# Fitting an antibody Fv to a helix and its neighbouring loops on EthD

A helix with glycines on its exposed face offers a binder little side chain to grip, and loops that mix charged and aromatic residues are awkward to cover with any one chemistry. This site on the ethyl tert-butyl ether degradation protein EthD, from Sphingomonadaceae, posed both problems. Every structure and outcome described here was computed rather than measured.

Target sequence: MPKYKLIALTTPQAGRDAEYHDWYNNNHLPELVNKFGMHGAQRYELVARLIGNDSNPYLAIYDIETDDPMALLGAIGKATAAGELTQSDAQDFGTCYTALFTEMGDRVVPAE

Starting Fv: VH: QVQLQQSGPRLVRPSQTLSLTCAISGDSISSGYYSWSWIRQSPSRGLEWLGRTFSGSSPFDDYAVSVKSRITVNPDTSRNQFTLQLNSVTPEDTALYYCARITILIRNPPEAGDYWGQGTLVTVSS VL: QSALTQPASVSGSPGQSITISCTGTSSDPSPGGNYSWYQQHPDKAPKVLLYEVSKRPSGVSSRFSGSKSGNTASLTISGLQAEDQADYHCSSSNYWTAGVFGGGTKLTVL

Computed backbone of the complex, before any changes:
Amino acid sequence: MPKYKLIALTTPQAGRDAEYHDWYNNNHLPELVNKFGMHGAQRYELVARLIGNDSNPYLAIYDIETDDPMALLGAIGKATAAGELTQSDAQDFGTCYTALFTEMGDRVVPAE
Amino acid sequence: QVQLQQSGPRLVRPSQTLSLTCAISGDSISSGYYSWSWIRQSPSRGLEWLGRTFSGSSPFDDYAVSVKSRITVNPDTSRNQFTLQLNSVTPEDTALYYCARITILIRNPPEAGDYWGQGTLVTVSS
Amino acid sequence: QSALTQPASVSGSPGQSITISCTGTSSDPSPGGNYSWYQQHPDKAPKVLLYEVSKRPSGVSSRFSGSKSGNTASLTISGLQAEDQADYHCSSSNYWTAGVFGGGTKLTVL
């Protein structure tokens, strides 16, 4: 099956960092992985901005394998609208970036 | 060239169903790169997105919260058209109605840009 | 209240540049989405000028340019012409929602 990465660059609402991390770690990340059969997910914190103007300090990467990525995105949307995912207003939805990527070419490994 | 041609009544009585049709030429409703939307415009509210449908691989339709209980947008692939049905209309539904093909945010569609129908002014009055 | 705030009117003289802003909020269902700009002449359907913040469809003049900073998108019209007198609408959308429109801006060319 084709492999995808769903990435999310996100920021907590001002003054609600602890609430945002609690929801993300204990509800959002595991709910997406378990409800949609993803192969895993990992969160990351920003260390340095090298080039660019994005201000989001947190990254999540979800590992996905599917023959129908648009059906998967649709299923996530339906579950959200139906209240089947734990929601939070502690994330700043005005500045987030989310996108689905697929593999290009072979994995590059160190030369021998 | 893509064209969207609208048809339907100009006068609808309160409590009835508003039904409009958008016929597509120069593209297929099943292309999978676009959403097919109904949008209305009034002096008091400006432009309002009402709803959209997908034909192709996308599994869901989406409707504005304000009309979600009353609206249906239906694709008809055999006639290459899509319809708006808005139930239980009131005078507040009086508006100029447009259909539109809107590029969705997936990888590099064959043609970017939106196409709009000519508009249908619908009056809801007894 | 519209979820996207535009000025009600702007004006400029031929040859000048003008900028129209479109500001959303962090709670807007499409606040970080892809902004589009539409031009609408009287009694005509809207015509898309820009999509995905700054991309122009084929046939749209390079006099129209767009940018975004945070929750504010901007349309800039350079070399203003009499034919630019129209209403201008912004919209913001994302994959999950069809989106929302701003209240519109009437541009007068003096």

Numbering runs sequentially along each chain, without an antibody scheme. At the start, heavy Phe60 lay against target Gly74, light Tyr95 and Trp96 covered adjoining parts of that helix, and light Pro31 and Asn71 met target Gly94 in a loop. Each candidate was made from and compared with the template, meaning the best design so far.

## Heavy CDR-H2 at the edge of the helix

The first candidate carried heavy p.Pro59Leu, and its predicted consequence for complex formation was a loss. The proline had only grazed target Gly74, yet with leucine the Fv could not be placed reliably. Proline restricts the backbone, so its contribution may have been to loop shape.

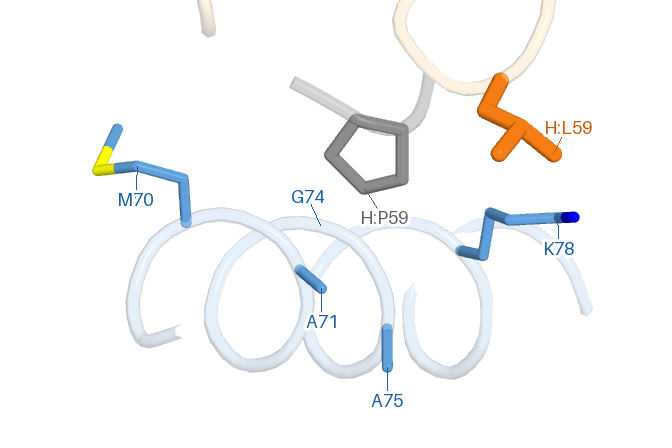
Heavy p.Pro59Leu laid onto the template's pose near target Gly74, with the old side chain gray, the new one orange and target residues blue. Only one of the repeated predictions is pictured each time, with dashes for its possible hydrogen bonds; the text counts only contacts that most of the models share.

The candidate carrying heavy p.Pro59Ser and light p.Tyr95Asn was predicted to underperform the template. Again no dependable binding mode emerged. Asparagine probably could not replace the tyrosine ring against target Met70 and Leu73, but the missing proline could equally have been responsible.

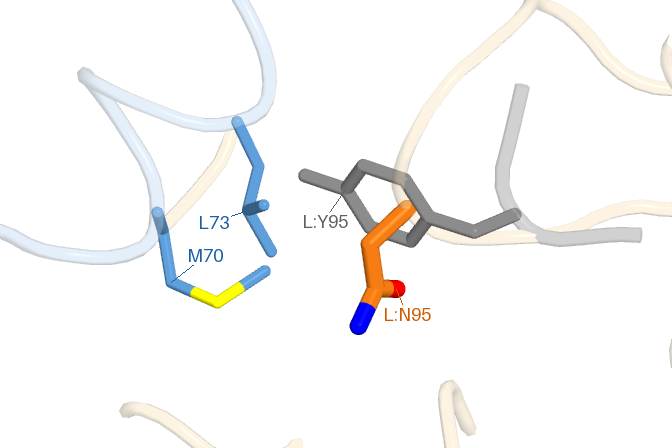
Light p.Tyr95Asn beside target Met70 and Leu73.

## The CDR1 loops of both chains

Introduced together, light p.Ser26Thr and p.Pro31Val were a large improvement in predicted binding, and this candidate became the template. Where the serine had only skimmed the target, light Thr26 hydrogen-bonded to target Gln13 through backbone and side chain, rested against Asp92 and paired backbones with Phe93. Light Val31 lay on target Phe93, whereas the proline had met Gly94.

Light Pro29 also reached target Phe93, heavy Phe60 reached target Lys78, and heavy Lys68 bonded to the backbone of target Ala81. The two β-branched residues may have settled CDR-L1 and with it the whole Fv, although their shares could not be separated.

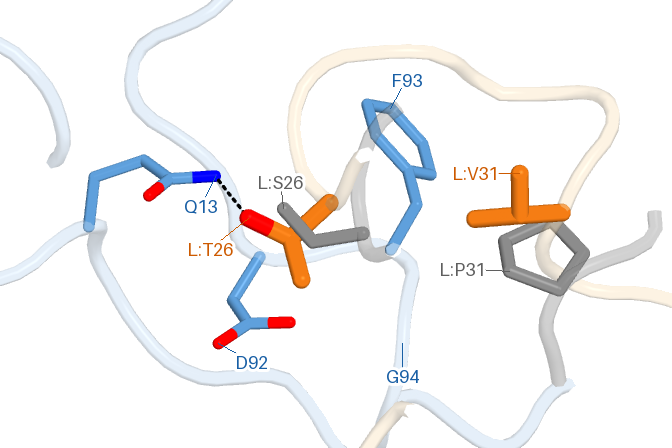
Light p.Ser26Thr and p.Pro31Val with target Gln13, Asp92, Phe93 and Gly94.

Taken on its own, heavy p.Gly32Asp appeared to favor binding in the model and was carried forward. Glycine had made no lasting contact, while aspartate leaned on target Met70, suggesting a benefit from added surface or a stiffer loop rather than charge pairing. Heavy Asp62 also met target Ala81, and light Trp96 gained contact with target Thr98 and a hydrogen bond to the Leu73 backbone.

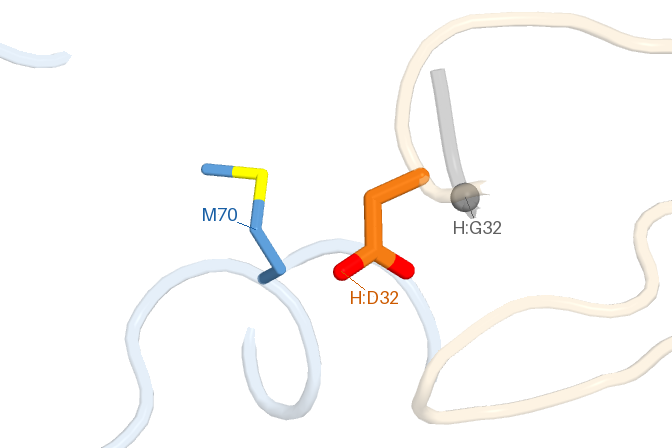
Heavy p.Gly32Asp near target Met70, with the earlier binder laid onto the new pose.

## CDR-L3 and CDR-H2 across the helix face

Heavy p.Ser58Ile with light p.Trp96His made essentially no difference to predicted complex formation. Isoleucine kept the serine's contacts with target Ala71 and Gly74 and added Lys78. Histidine retained only target Ile76, giving up Leu6, Gly77, Thr98 and the bond to Leu73. A gain on one chain may have offset a loss on the other.

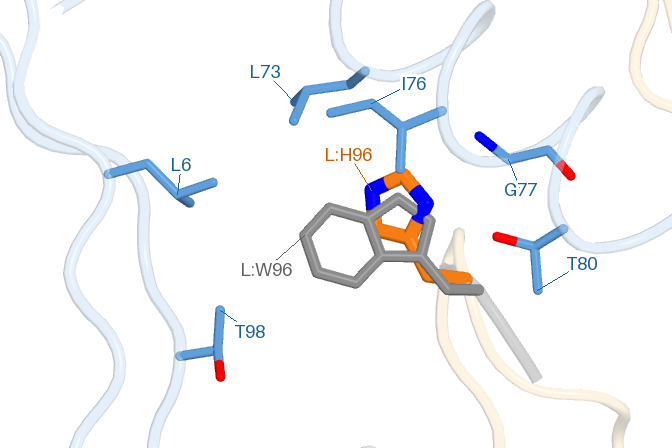
Light p.Trp96His among target Leu6, Leu73, Ile76, Gly77 and Thr98.

With light p.Trp96Gln alone, the Fv was expected to bind less well than the template. Glutamine merely brushed target Ile76 and Gly77, while heavy Phe60 lost target Gly77 and heavy Asp62 lost target Ala81. A flexible amide was probably a poor replacement for a flat ring on this largely nonpolar patch.

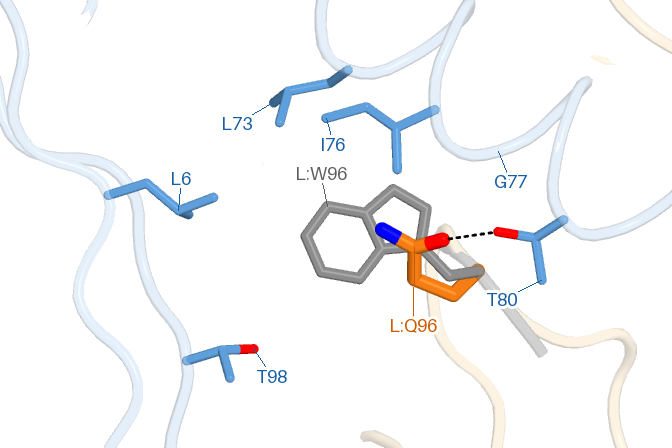
Light p.Trp96Gln with target Leu73, Ile76, Gly77 and Thr98.

Introduced into the template, light p.Tyr95Phe was a neutral change for computed binding and was not retained. Phenylalanine still covered target Leu73 and Gly74 and also touched Met70, which suggested that the hydroxyl contributed little.

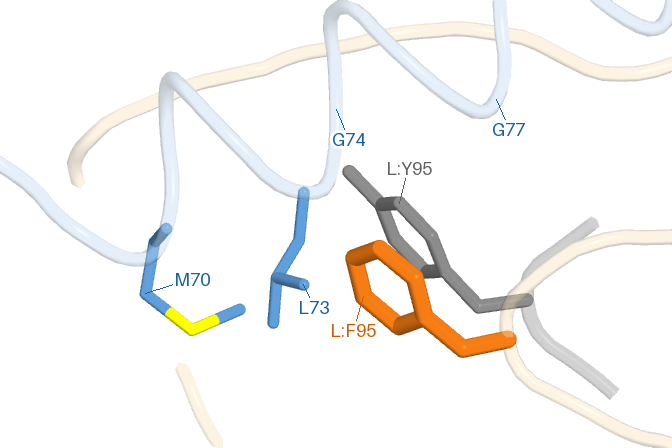
Light p.Tyr95Phe beside target Met70, Leu73 and Gly74.

Taken together, heavy p.Ser58Gly and p.Phe60Trp favored predicted binding and gave the next template. Glycine largely relinquished the serine's packing against target Ala71 and Gly74, while tryptophan covered Gly74 as well as the phenylalanine's Gly77, Lys78 and Ala81. Helix glycines leave the backbone accessible to a broad ring, and removing the serine may have made room, but neither substitution was tested alone.

Light Trp96 meanwhile switched its hydrogen bond from target Leu73 to Thr98. Heavy Asp62 left target Ala81, and light Tyr95 stopped packing against target Gly74.

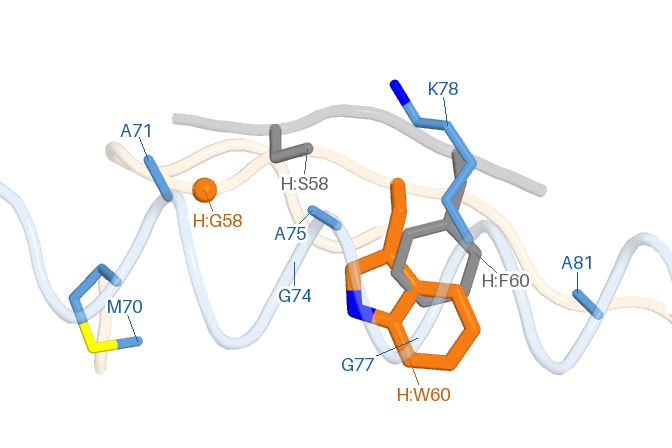
Heavy p.Phe60Trp and p.Ser58Gly along target Ala71, Gly74, Gly77, Lys78 and Ala81.

For heavy p.Ser57Asp with light p.Trp96Tyr, the computed consequence was a loss of binding strength. Aspartate put a negative charge near target Asp68, which the serine had scarcely touched. Tyrosine kept the packing against target Leu73, Ile76 and Gly77, bonding to the Leu73 backbone instead of Thr98. Repulsion therefore seemed the likelier cause, though it was not isolated.

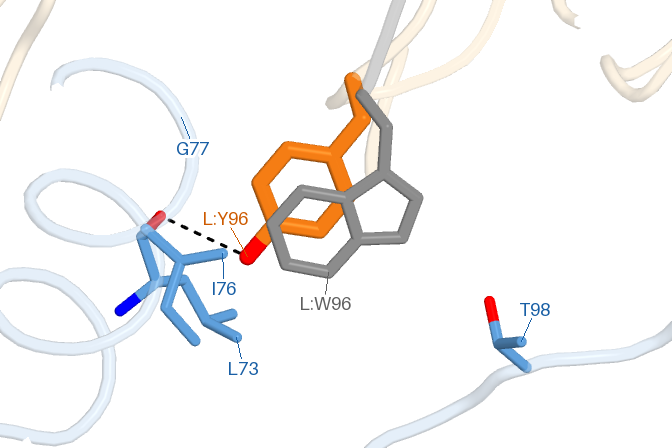
Light p.Trp96Tyr with target Leu73, Ile76, Gly77 and Thr98.

The candidate carrying light p.Trp96Phe roughly matched the template in predicted binding, and tryptophan stayed. Phenylalanine held target Ile76 and Gly77 without the Leu73 contact or the Thr98 hydrogen bond. An aromatic face over those two residues apparently supplied most of what this position needed.

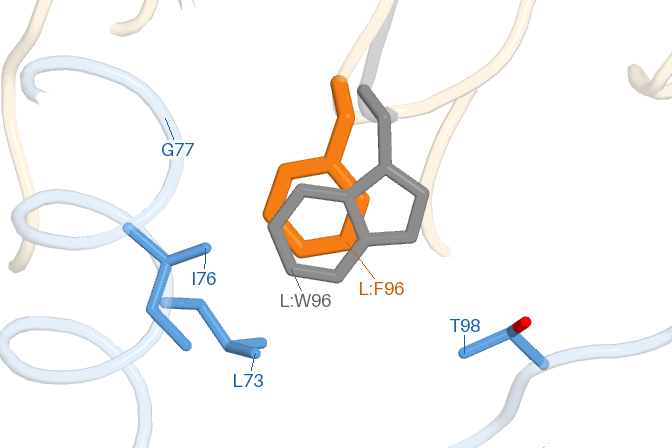
Light p.Trp96Phe with target Leu73, Ile76, Gly77 and Thr98.

## CDR-L1 and the contacts along the helix

Introduced as a pair, light p.Ser27Tyr and p.Val31Trp were neutral for modelled binding and were not kept. Unlike the loosely placed serine, tyrosine lay against target Gln13 and Asp89 and hydrogen-bonded to Arg16. Tryptophan, however, lost the valine's close fit on target Phe93, and light Lys68 lost its bond to the target Gly94 backbone. These effects may have cancelled.

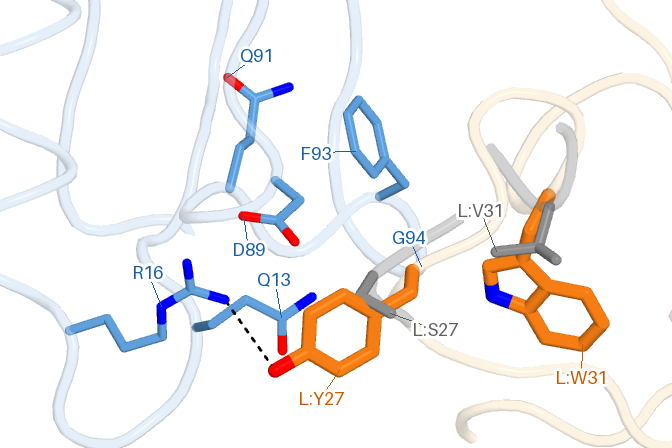
Light p.Ser27Tyr and p.Val31Trp among target Gln13, Arg16, Asp89, Phe93 and Gly94.

Taken together, heavy p.Trp60Phe and light p.Pro29Leu appeared to disfavor binding strongly in the model. The smaller ring kept target Gly77 and Lys78 but uncovered Gly74 and Ala81, and the bonds from heavy Lys68 to target Ala81 and light Trp96 to target Thr98 disappeared. Leucine still met target Phe93, although losing proline could have loosened CDR-L1.

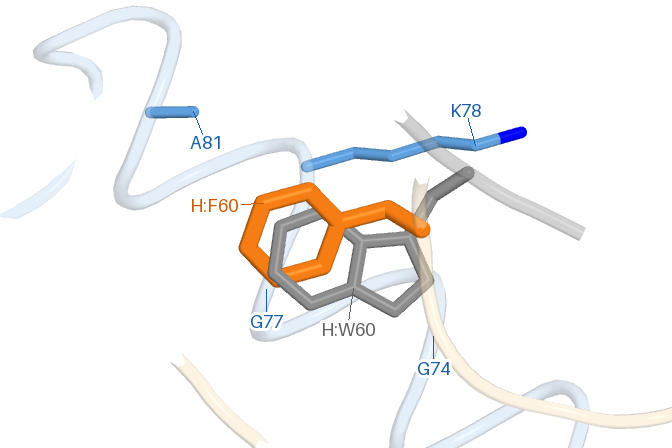
Heavy p.Trp60Phe against target Gly74, Gly77, Lys78 and Ala81.

Light p.Gly32Arg with light p.Tyr95Arg brought a large predicted loss in complex formation. Light Arg32 touched target Phe93 and Cys96 but lacked the glycine's backbone pairing with Phe93. Light Arg95 kept target Leu73 without the tyrosine's bond to the Gly74 backbone. Heavy Ile106 also left target Met70, and light Trp96 touched target Thr98 without bonding. Either long, charged side chain may have disturbed a close fit against target backbone.

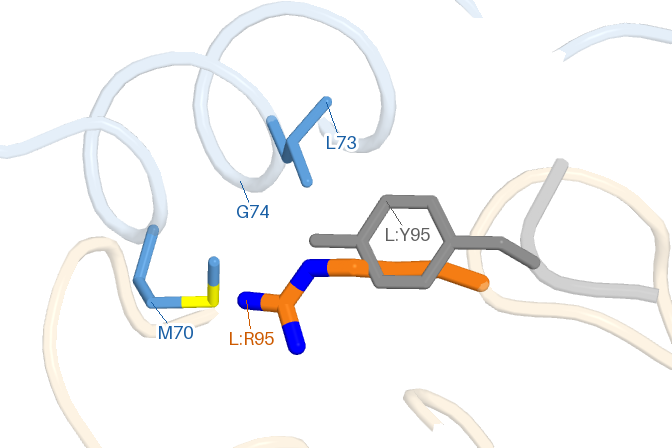
Light p.Tyr95Arg beside target Met70, Leu73 and Gly74.

The Fv carrying heavy p.Pro59Asp and light p.Ser27Gln was computed to bind about as well as the template, which remained in place. Neither residue at heavy position 59 held a steady contact, glutamine gained packing against target Gln13, and heavy Ile106 lost target Met70. The proline thus seemed dispensable here, so any role in loop shape depended on the replacement or its surroundings.

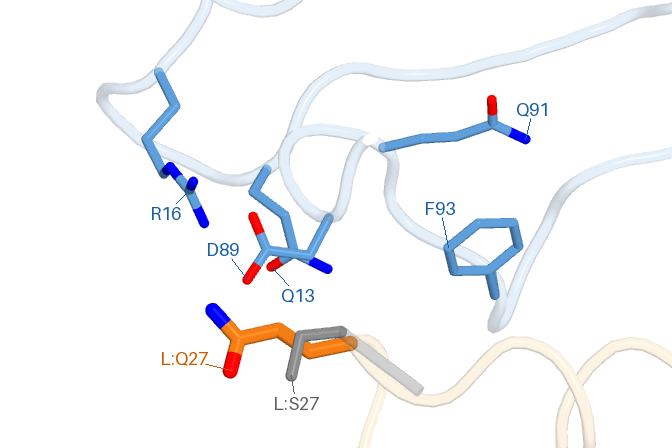
Light p.Ser27Gln near target Gln13, Arg16 and Asp89.

Introduced into the template, heavy p.Ser55Asp and light p.Thr26Ser were a severe setback for predicted binding. Light Ser26 preserved the threonine's hydrogen bonds but lost its packing against target Asp92. Light Tyr95 and Trp96 lost their bonds to target Gly74 and Thr98, although light Ser27 gained target Asp89 and light Tyr95 gained target Met70. Heavy position 55 made no steady contact before or after. The missing methyl or an indirect effect of the charge may have mattered, but the contacts did not fully explain so large a drop.

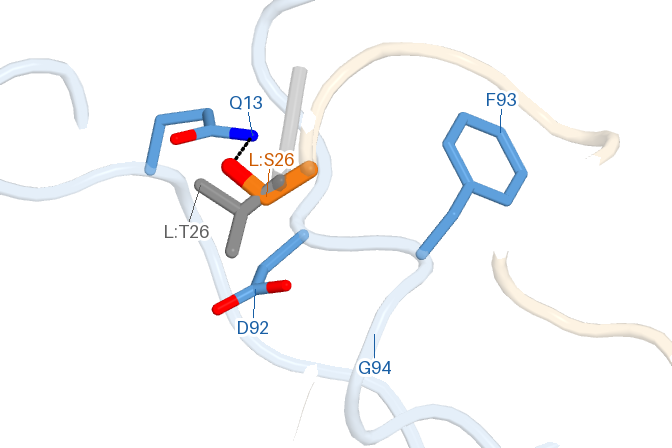
Light p.Thr26Ser with target Gln13, Asp92 and Phe93.

In combination, heavy p.Asp32Gly and p.Trp60Phe strongly disfavored modelled binding. Glycine gave up target Met70, phenylalanine again uncovered target Gly74 and Ala81, and light Tyr95 and Trp96 lost their hydrogen bonds to the target. Both substitutions reduced coverage of the helix, so both plausibly contributed.

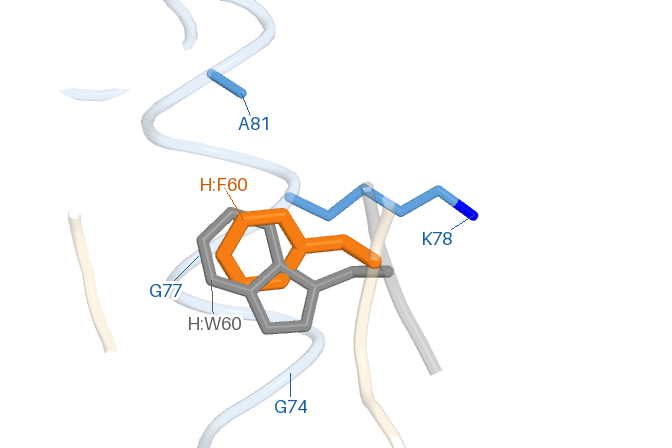
Heavy p.Trp60Phe with target Gly74, Gly77, Lys78 and Ala81.

## The whole interface

The best design combined light p.Ser26Thr and p.Pro31Val with heavy p.Gly32Asp, p.Ser58Gly and p.Phe60Trp. It was predicted to bind far better than the start, through a confidently modelled interface.

Final Fv: VH: QVQLQQSGPRLVRPSQTLSLTCAISGDSISSDYYSWSWIRQSPSRGLEWLGRTFSGSGPWDDYAVSVKSRITVNPDTSRNQFTLQLNSVTPEDTALYYCARITILIRNPPEAGDYWGQGTLVTVSS VL: QSALTQPASVSGSPGQSITISCTGTTSDPSVGGNYSWYQQHPDKAPKVLLYEVSKRPSGVSSRFSGSKSGNTASLTISGLQAEDQADYHCSSSNYWTAGVFGGGTKLTVL

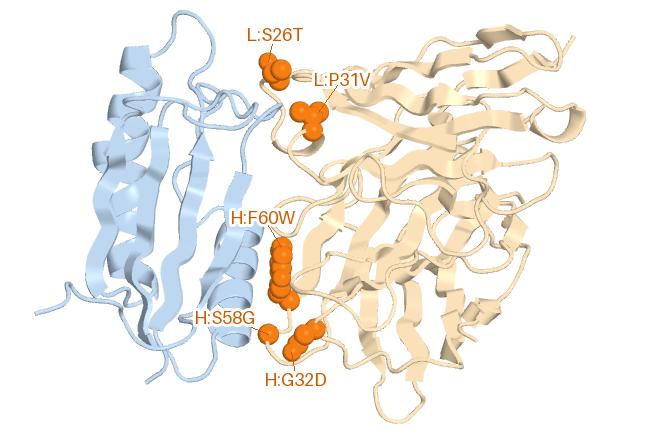
The final complex, with the target pale blue, the binder pale orange and side chains that differ from the start as orange spheres.

On the target helix, the predictions favored aromatic coverage: tryptophan at heavy 60, alongside glycine at heavy 58, over target Gly74 to Ala81; tyrosine or phenylalanine at light 95 on target Leu73; and tryptophan or phenylalanine at light 96 over target Ile76 and Gly77. Aspartate was preferred to glycine at heavy 32, beside target Met70. At the loops they favored a compact CDR-L1, with light Thr26 at target Gln13 and Asp92, light Pro29 and Val31 against target Phe93, and light Gly32 pairing with its backbone.

They argued against glutamine at light 96 and, less certainly because the substitutions came in pairs, against acidic residues at heavy 55 or 57, a smaller ring at heavy 60, arginine at light 32, and arginine or asparagine at light 95. Added contacts at heavy 58 or light 27 brought no predicted gain when others were lost alongside them.